# Substitutions in a nanobody designed against ribosome-binding factor A

The target was ribosome-binding factor A from Blattabacterium cuenoti.

Target sequence: MNVLKKKKLLSILYIEMSQILNEDMRNNYCIQNLKNVIVTLIKIDMSSDINSMKIYIKIYPIFDKKIENFIVLRSNIYRKLLSKNLRYYVKKIPKLYFHVFNN

Starting nanobody, numbered sequentially along the chain: DVQLQESGGGSVQAGGSLTLSCTASGLILGLPIMGWYRQAPGKERELIATINIVGNTYYKDSVQGRFIITRDNTGDNTKSTVTLQMNRLKPEDTAVYYCNTIDALTGKETWGQGTRVTVSS

Computed backbone of the complex, before any changes:
């Protein structure tokens, strides 16, 4: 994959993954747990073989281990949503790994 | 390097309104999040509002419903302006207000120099 195609793919993944995370946190965590927090995607690092990507996240206002655990346990759900939403752009969604900044 | 420039601070009577503005410049990459912190004399700096690149917002409970954060990414891909509309101001809102963002490449925070807001009774 050339550099331009990789940059375009990363931009699409960044926006879609950000929207998925924000919607999931709002609908399936924050309302149910009466929490006032936001989860923000900071960057994505994709492996050279495009088989995996590391998703860097920061939780506002402060790090919460319960929220980190919620996100990690739902990685397969997020991958399915990415695959469904991006089916016309990509053949395969990389495996997702999360890194949550704790500061 | 990302540079932040704040404006809009000043003095106002309780019940009044102010609009703060912060412009980020210097990089051609989008910024994942922009936000406002404030620090009152003798207190720790506190996060009051953020807005991320997809438009999702956070508000501290004490400002919810009174403050509105908006983000304008018009023009170049990397030039972003965030606005904080502060309504129904109270003396407790008196503080220095700081704009903040994160460099997506390094994860490091960048801060503005601050703008003073004084709300008198």
């Amino acid at each position: 994959m050339n550099v331009l195609k990789k940059k375009k793919l990363l931009s699409i993944l960044y926006i879609e993954m950000s929207q998925i995370l924000n919607e999931d946190m709002r609908n399936n965590y924050c309302i149910q747990n009466l929490k006032n927090v936001i989860v923000t995607l900071i960057k994505i690092d994709m492996s050279s073989d495009i088989n995996s990507m590391k998703i860097y996240i920061k939780i506002y206002p402060i790090f919460d281990k319960k929220i980190e655990n919620f996100i990690v346990l739902r990685s397969n759900i997020y991958r399915k949503l990415l695959s469904k939403n991006l089916r016309y752009y990509v053949k395969k969604i990389p495996k997702l790994y999360f890194h949550v900044f704790n500061n | 390097d990302v540079q932040l420039q704040e404006s809009g601070g000043g003095s106002v009577q309780a019940g009044g309104s102010l609009t703060l503005s912060c412009t980020a410049s210097g990089l051609i990459l989008g910024l994942p999040i922009m936000g406002w912190y404030r620090q009152a004399p003798g207190k720790e700096r506190e996060l009051i509002a953020t807005i991320n690149i997809v438009g999702n917002t956070y508000y501290k409970d004490s400002v919810q419903g009174r403050f509105i954060i908006t983000r304008d990414n018009t023009g170049d891909n990397t030039k972003s302006t965030v606005t904080l509309q502060m309504n129904r101001l109270k003396p407790e809102d008196t503080a220095v207000y700081y704009c903040n963002t994160i460099d997506a490449l390094t994860g490091k925070e960048t801060w503005g120099q601050g703008t003073r807001v004084t709300v008198s009774s």

Every structure and outcome here was computed, and none was measured.

## Trial 1

The model predicted that I33T with I53D greatly weakened the interface, so the starting design remained the template. Binder Ile33, in CDR1, had rested on target Thr40 and Tyr60, and binder Ile53, in CDR2, on target Tyr14. The variant had no reliable pose. Polar replacements probably suited these aromatic surfaces poorly, although either substitution could have been responsible.

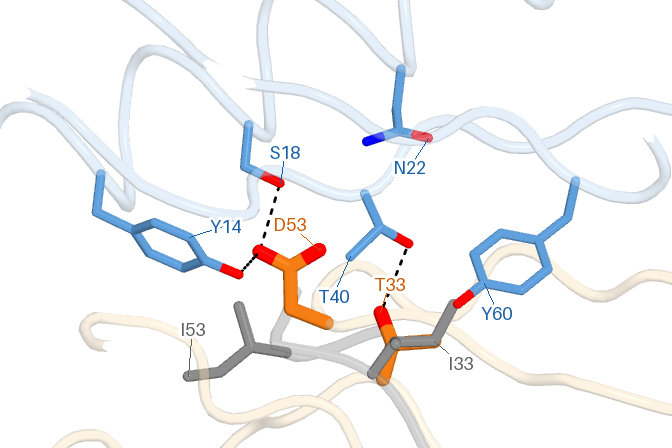
I33T and I53D with target Tyr14, Thr40 and Tyr60, showing old side chains in gray, new ones in orange and target residues in blue. Each close-up shows one of several predicted models, with close polar atoms joined by dashes; a bond that most other predictions lack is treated as absent in the text.

## Trial 2

N52L with L105F against the template: in predicted binding, a large advantage to the template. Binder Asn52, in CDR2, had hydrogen-bonded to target Asn22, while binder Leu105, in CDR3, only grazed target Lys43. The variant could not be placed with confidence. A leucine side chain cannot form hydrogen bonds, which may have contributed.

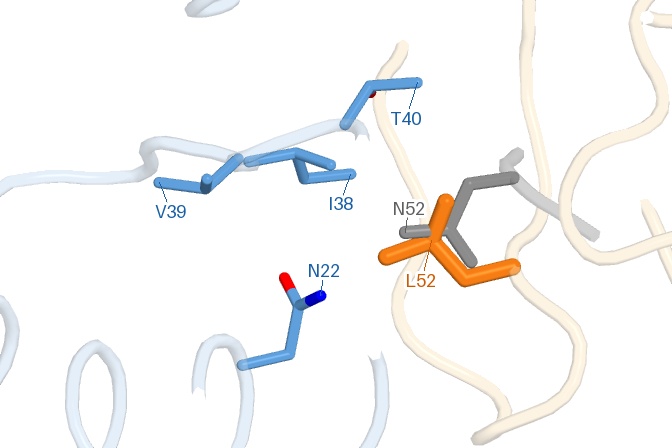
N52L with target Asn22, Ile38, Val39 and Thr40.

## Trial 3

With N52F and L105Y, the binder's affinity was expected to fall sharply, and both were discarded. Again no dependable pose emerged, and again the amide that bonded to target Asn22 was gone. This suggested a need for polarity at binder position 52, but both trials also put an aromatic ring at 105.

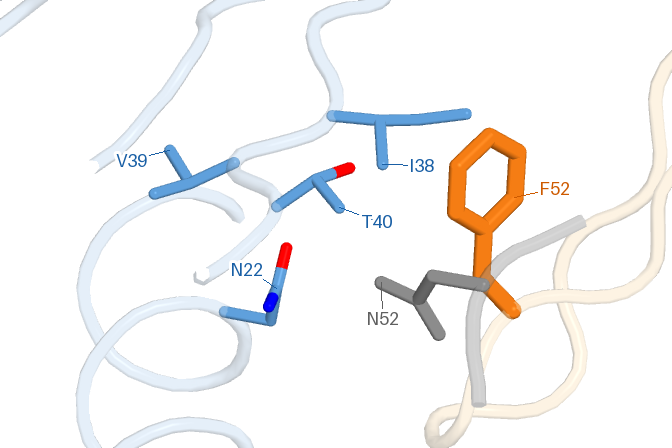
N52F with target Asn22, Ile38, Val39 and Thr40.

## Trial 4

Computed binding placed P32F with I33V below the template, which stayed. In CDR1, Pro32 had sat against target Ile42, whereas Phe32 found no lasting partner. The shorter Val33 kept target Thr40 but lost Tyr60. New contacts, from binder Leu31 to target Tyr14 and binder Asn52 to target Thr40, apparently did not compensate. Proline restricts the backbone, so its removal may also have loosened the loop.

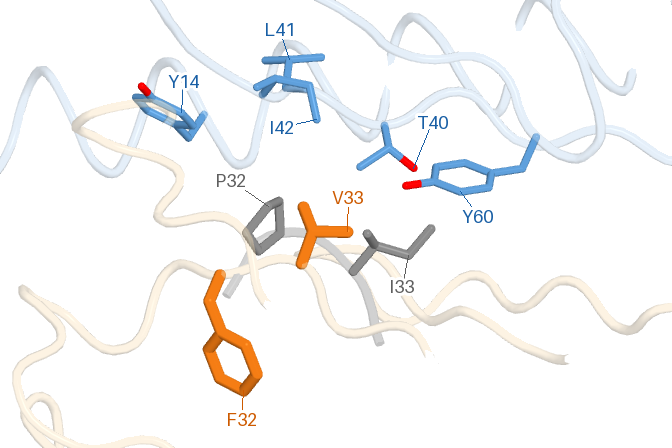
P32F and I33V with target Tyr14, Thr40, Ile42 and Tyr60.

## Trial 5

In predicted binding, G30L with I33V left the binder on par with the template, and neither was kept. Binder position 30, in CDR1, made no consistent contact as glycine or leucine. Val33 reached both target Thr40 and Tyr60, as isoleucine had, so the smaller branched side chain seemed adequate.

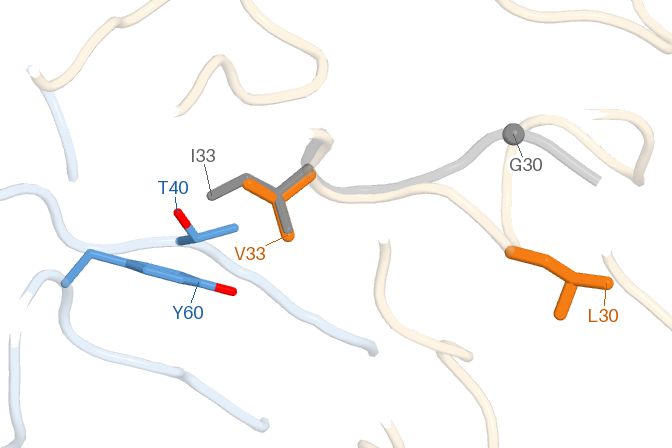
G30L and I33V with target Thr40 and Tyr60.

## Trial 6

The model suggested that I53F with N56D left the interface about as strong as before, so the template stood. Binder Phe53 spread from target Tyr14 onto Ile15 and Ser18 of the helix. Also in CDR2, Asp56 exchanged a hydrogen bond to target Asn22 for a salt bridge to target Arg26. Binder Ile28 reached target Lys7, while binder Val54 left target Ser18. Gains and losses may have cancelled.

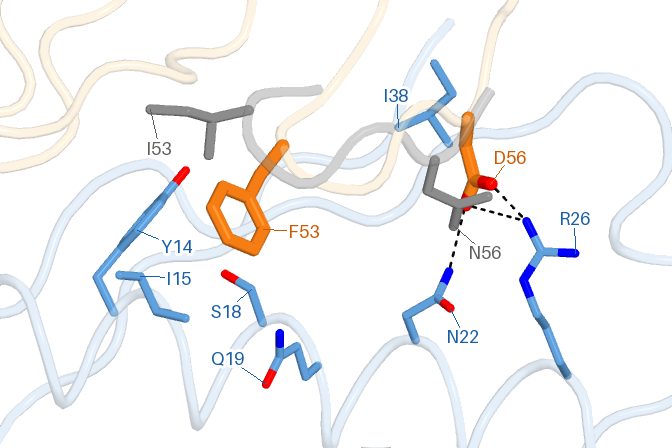
I53F and N56D with target Tyr14, Ile15, Ser18, Asn22 and Arg26.

## Trial 7

G30L with A104G against the template: the predicted advantage went to the variant, which became the new template. This time binder Leu30 lay against target Tyr14, as did binder Pro32, while binder Ile53 left that ring. Binder Asn52 traded its bond to target Asn22 for contact with target Thr40. Gly104, in CDR3, only brushed the target, much as alanine had. Since Leu30 had found no partner in trial 5, glycine's small size or flexibility may have let it settle on the ring.

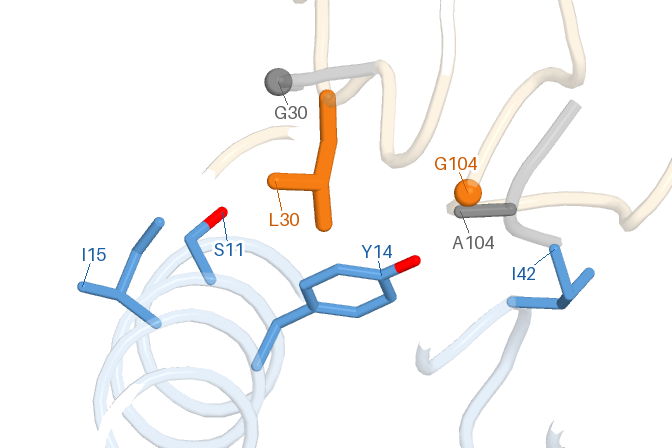
G30L and A104G with target Ser11, Tyr14, Ile15 and Ile42, the old binder laid onto the new pose.

## Trial 8

With I33F and N56S, affinity was expected to fall, and neither was retained. Binder Phe33 still met target Thr40 and Tyr60, and Ser56 kept the hydrogen bond to target Asn22 but lost Ile38. Binder Asn52 and Ile53 reverted to their starting contacts. The bulkier ring may have disturbed the fit against the target's strands, though the contacts gave no clear cause.

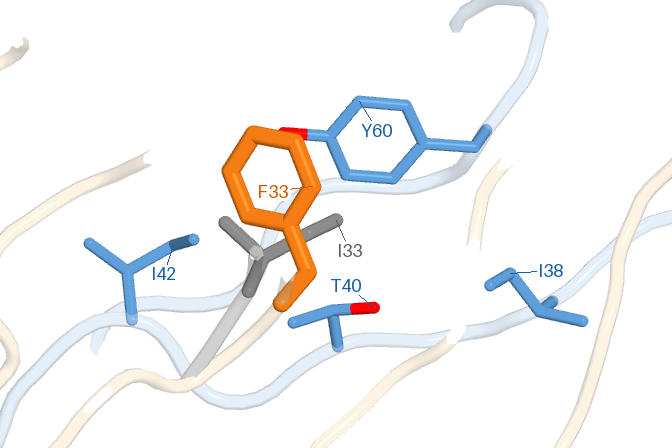
I33F with target Ile38, Thr40, Ile42 and Tyr60.

## Trial 9

Computed binding put N56L with G104A below the template, which was kept. Binder Leu56 touched target Asn22 but gave up asparagine's hydrogen bond to it and the contact with target Ile38. Binder Asn52 also left target Thr40. Ala104 gained both side-chain contact and a backbone hydrogen bond with target Tyr14, a reminder that new contacts need not improve a design.

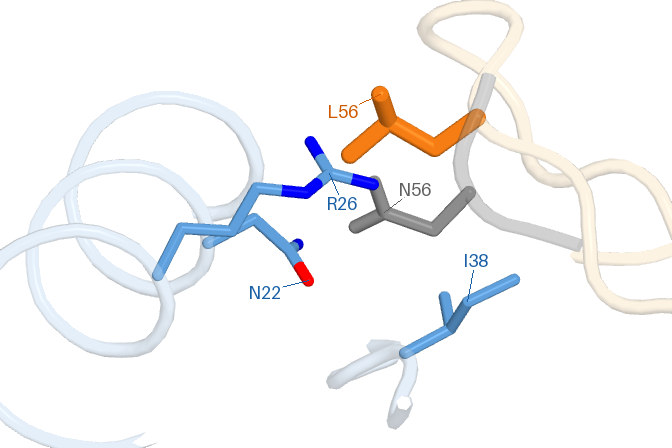
N56L with target Asn22, Arg26 and Ile38.

## Trial 10

L29F with I33V made the binder superior in predicted binding, and both entered the template. In CDR1, Leu29 had lacked a stable partner, but Phe29 reached Lys7 and Leu10 on the target helix. Binder Val33 held target Tyr60 while losing Thr40. Binder Ile102 gained target Phe101, and binder Val54 left target Asn22. An aromatic ring can cover both leucine and the hydrocarbon stem of lysine, so Phe29 was a plausible, though unisolated, source of the gain.

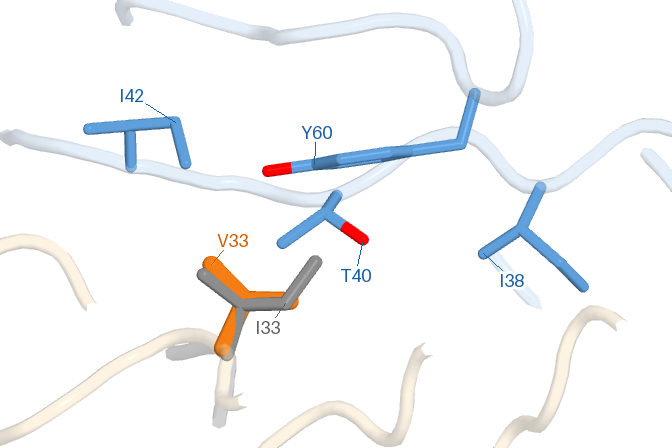
I33V with target Ile38, Thr40, Ile42 and Tyr60.

## Trial 11

According to the model, Y58L with G107D severely weakened the interface, and the template was unchanged. Binder Tyr58, in CDR2, had spanned target Asn36, Ile38 and Pro61, while Gly107, in CDR3, lightly touched target Lys43 and Phe101. The variant's position was too uncertain to read contacts from. Losing the broad tyrosine ring could have been costly, as could placing a charge near target Phe101.

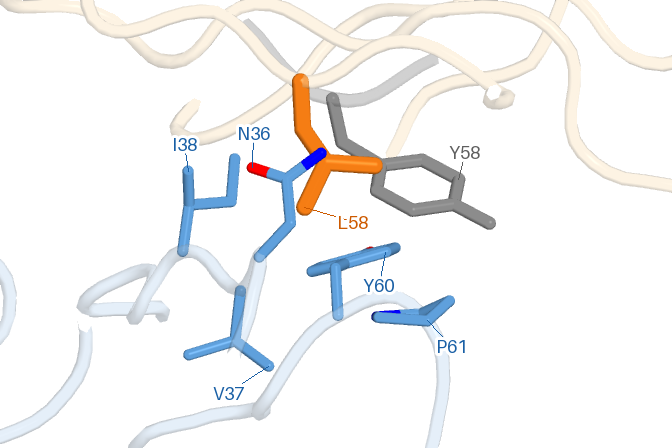
Y58L with target Asn36, Ile38, Tyr60 and Pro61.

## Trial 12

V33L with G104R against the template: predicted binding strongly favored the template. Binder Leu33 added target Thr40 to its contact with Tyr60, and Arg104 leaned on target Tyr14. However, binder Thr50 lost target Tyr60, and binder Asn52 lost the hydrogen bond and contact it had with target Thr40, meeting Ile38 instead. The larger side chains may have displaced their neighbors, and arginine also brought positive charge near target Lys43.

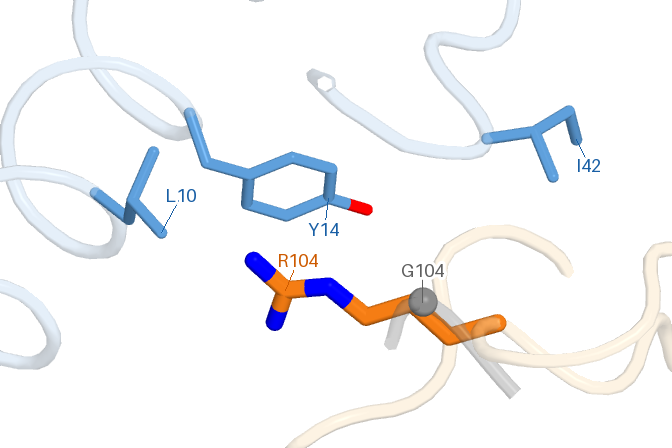
G104R with target Leu10, Tyr14 and Ile42.

## Trial 13

With N56V and Y58S, affinity was expected to drop steeply, so both were set aside. Binder Val56 still touched target Asn22 and Ile38, without the hydrogen bond. Ser58 retained only target Ile38, abandoning Asn36 and Pro61. Binder Asn52 lost its bond to target Thr40, and contacts with target Ile15 and Phe101 disappeared. Together with trial 11, this pointed to a need for the large ring at 58.

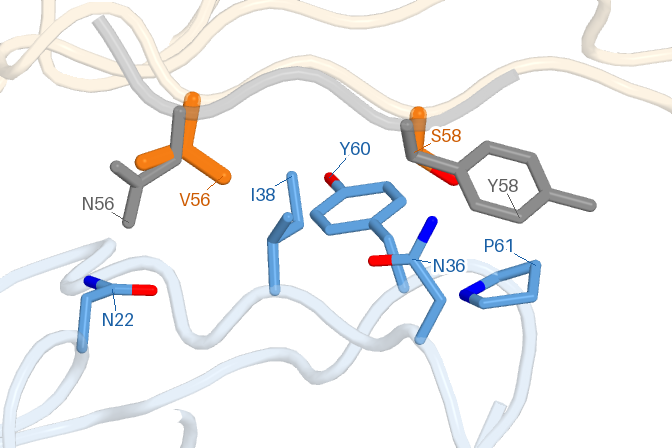
N56V and Y58S with target Asn22, Asn36, Ile38, Tyr60 and Pro61.

## Trial 14

Computed binding placed N52Q with N56G above the template, and both were carried forward. Binder Asn52 had bonded only to target Thr40. Glutamine, one carbon longer, hydrogen-bonded to target Asn22, Thr40 and the backbone of Val39, and rested on Ile38. Gly56 merely skimmed target Asn22 and Ile38, so Gln52 had apparently taken over the role of Asn56, perhaps using the space it vacated. Binder Val33 regained target Thr40, and binder Val54 replaced Ile53 on target Ile15.

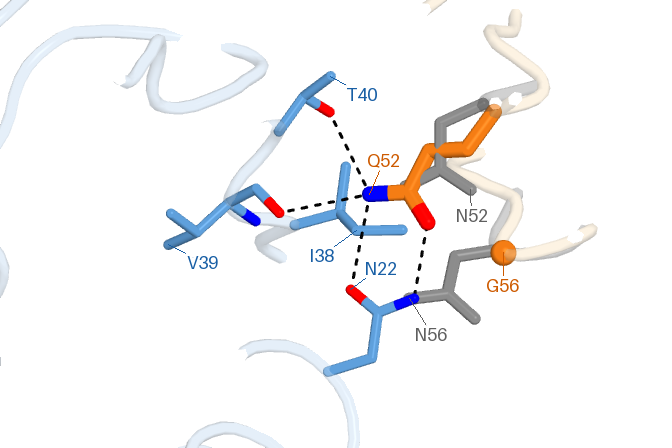
N52Q and N56G with target Asn22, Ile38, Val39 and Thr40.

## Trial 15

F29Y with G56L left the binder inferior in predicted binding, and the template stood. Binder Tyr29 lost phenylalanine's hold on target Lys7 and Leu10, perhaps because its hydroxyl suited that patch poorly. Leu56 settled on target Asn22 and Ile38, but binder Gln52 lost Ile38, suggesting competition for space. Binder Ile102 also left target Phe101.

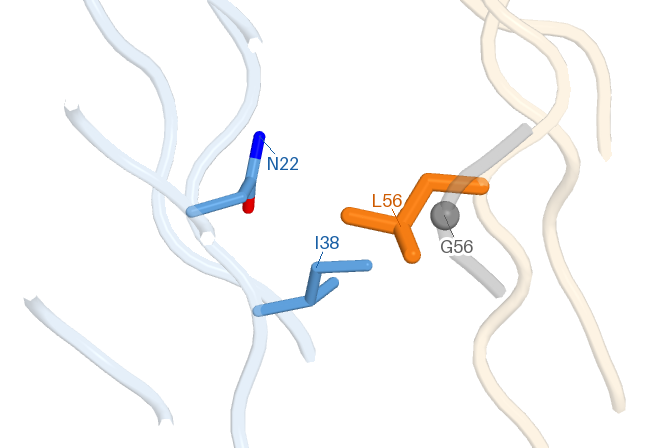
G56L with target Asn22 and Ile38.

## Trial 16

The model predicted that G104S with G107V left interface strength essentially intact, and neither was adopted. Binder Ser104, like glycine, only grazed target Ile42 and Lys43. Val107 made firmer contact with target Lys43 and Phe101. That gain may have been offset as binder Phe29, Pro32 and Val54 lost target Lys7, Tyr14 and Ile15, respectively.

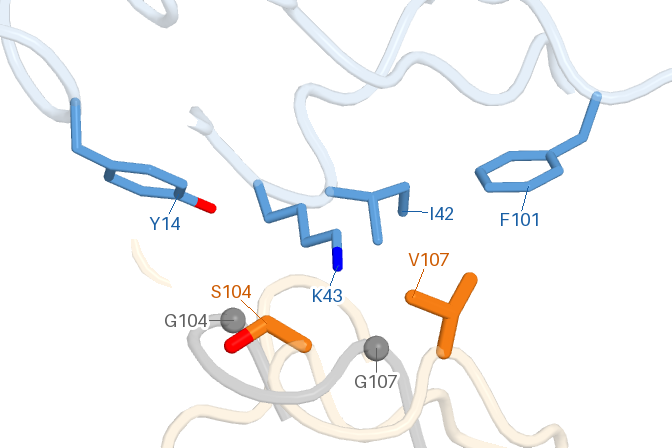
G104S and G107V with target Tyr14, Ile42, Lys43 and Phe101.

## Trial 17

Q52L with G104A against the template: in predicted binding, advantage to the template. Binder Leu52 lay against target Asn22, Ile38 and Thr40 but made none of glutamine's hydrogen bonds, probably leaving polar groups unsatisfied. Ala104 met target Tyr14. The binder gained some contacts on the target helix, while its Thr50, Val54 and Ile102 lost target Tyr60, Ile15 and Phe101, respectively.

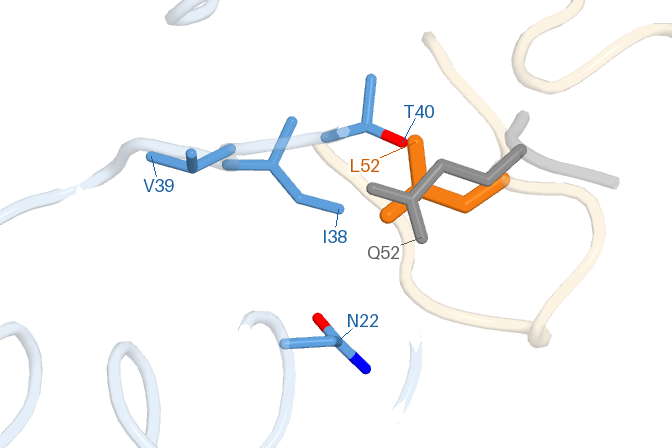
Q52L with target Asn22, Ile38, Val39 and Thr40.

## The resulting design and the target's preferences

The best design came from trial 14 and carried L29F, G30L, I33V, N52Q, N56G and A104G. Its interface was confidently modelled, and its predicted binding was far better than at the start.

Final sequence: DVQLQESGGGSVQAGGSLTLSCTASGLIFLLPVMGWYRQAPGKERELIATIQIVGGTYYKDSVQGRFIITRDNTGDNTKSTVTLQMNRLKPEDTAVYYCNTIDGLTGKETWGQGTRVTVSS

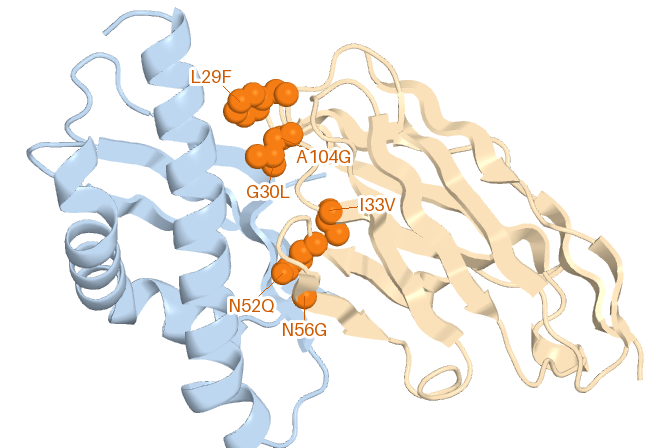
The whole final complex, with the target in pale blue, the binder in pale orange and side chains that differ from the start as orange spheres.

Because substitutions came in pairs, the preferences at single positions remained inferences. On the target helix, the predictions favored nonpolar cover: binder Phe29 on Lys7 and Leu10, binder Leu30 and Pro32 on Tyr14, and binder Val54 on Ile15, Ser18 and Gln19. Across the strands, they favored a compact branched residue at binder position 33 against target Thr40 and Tyr60. Between helix and strand, they favored a long amide, binder Gln52, bonding to target Asn22, Val39 and Thr40, with glycine nearby at 56.

The best design also kept binder Tyr58 across target Asn36, Ile38 and Pro61. Positions never varied completed the interface: binder Leu47 and Thr50 on target Tyr60, binder Tyr59 and Asp61 bonding to target Asn36, and binder Ile102 on target Ile42 and Phe101.

The predictions disfavored designs with a hydrophobic residue at binder position 52 or 56, a smaller residue at 58, or threonine, leucine or phenylalanine at 33. At 104 they favored glycine and tolerated serine, whereas variants whose alanine or arginine pressed on target Tyr14 fared worse.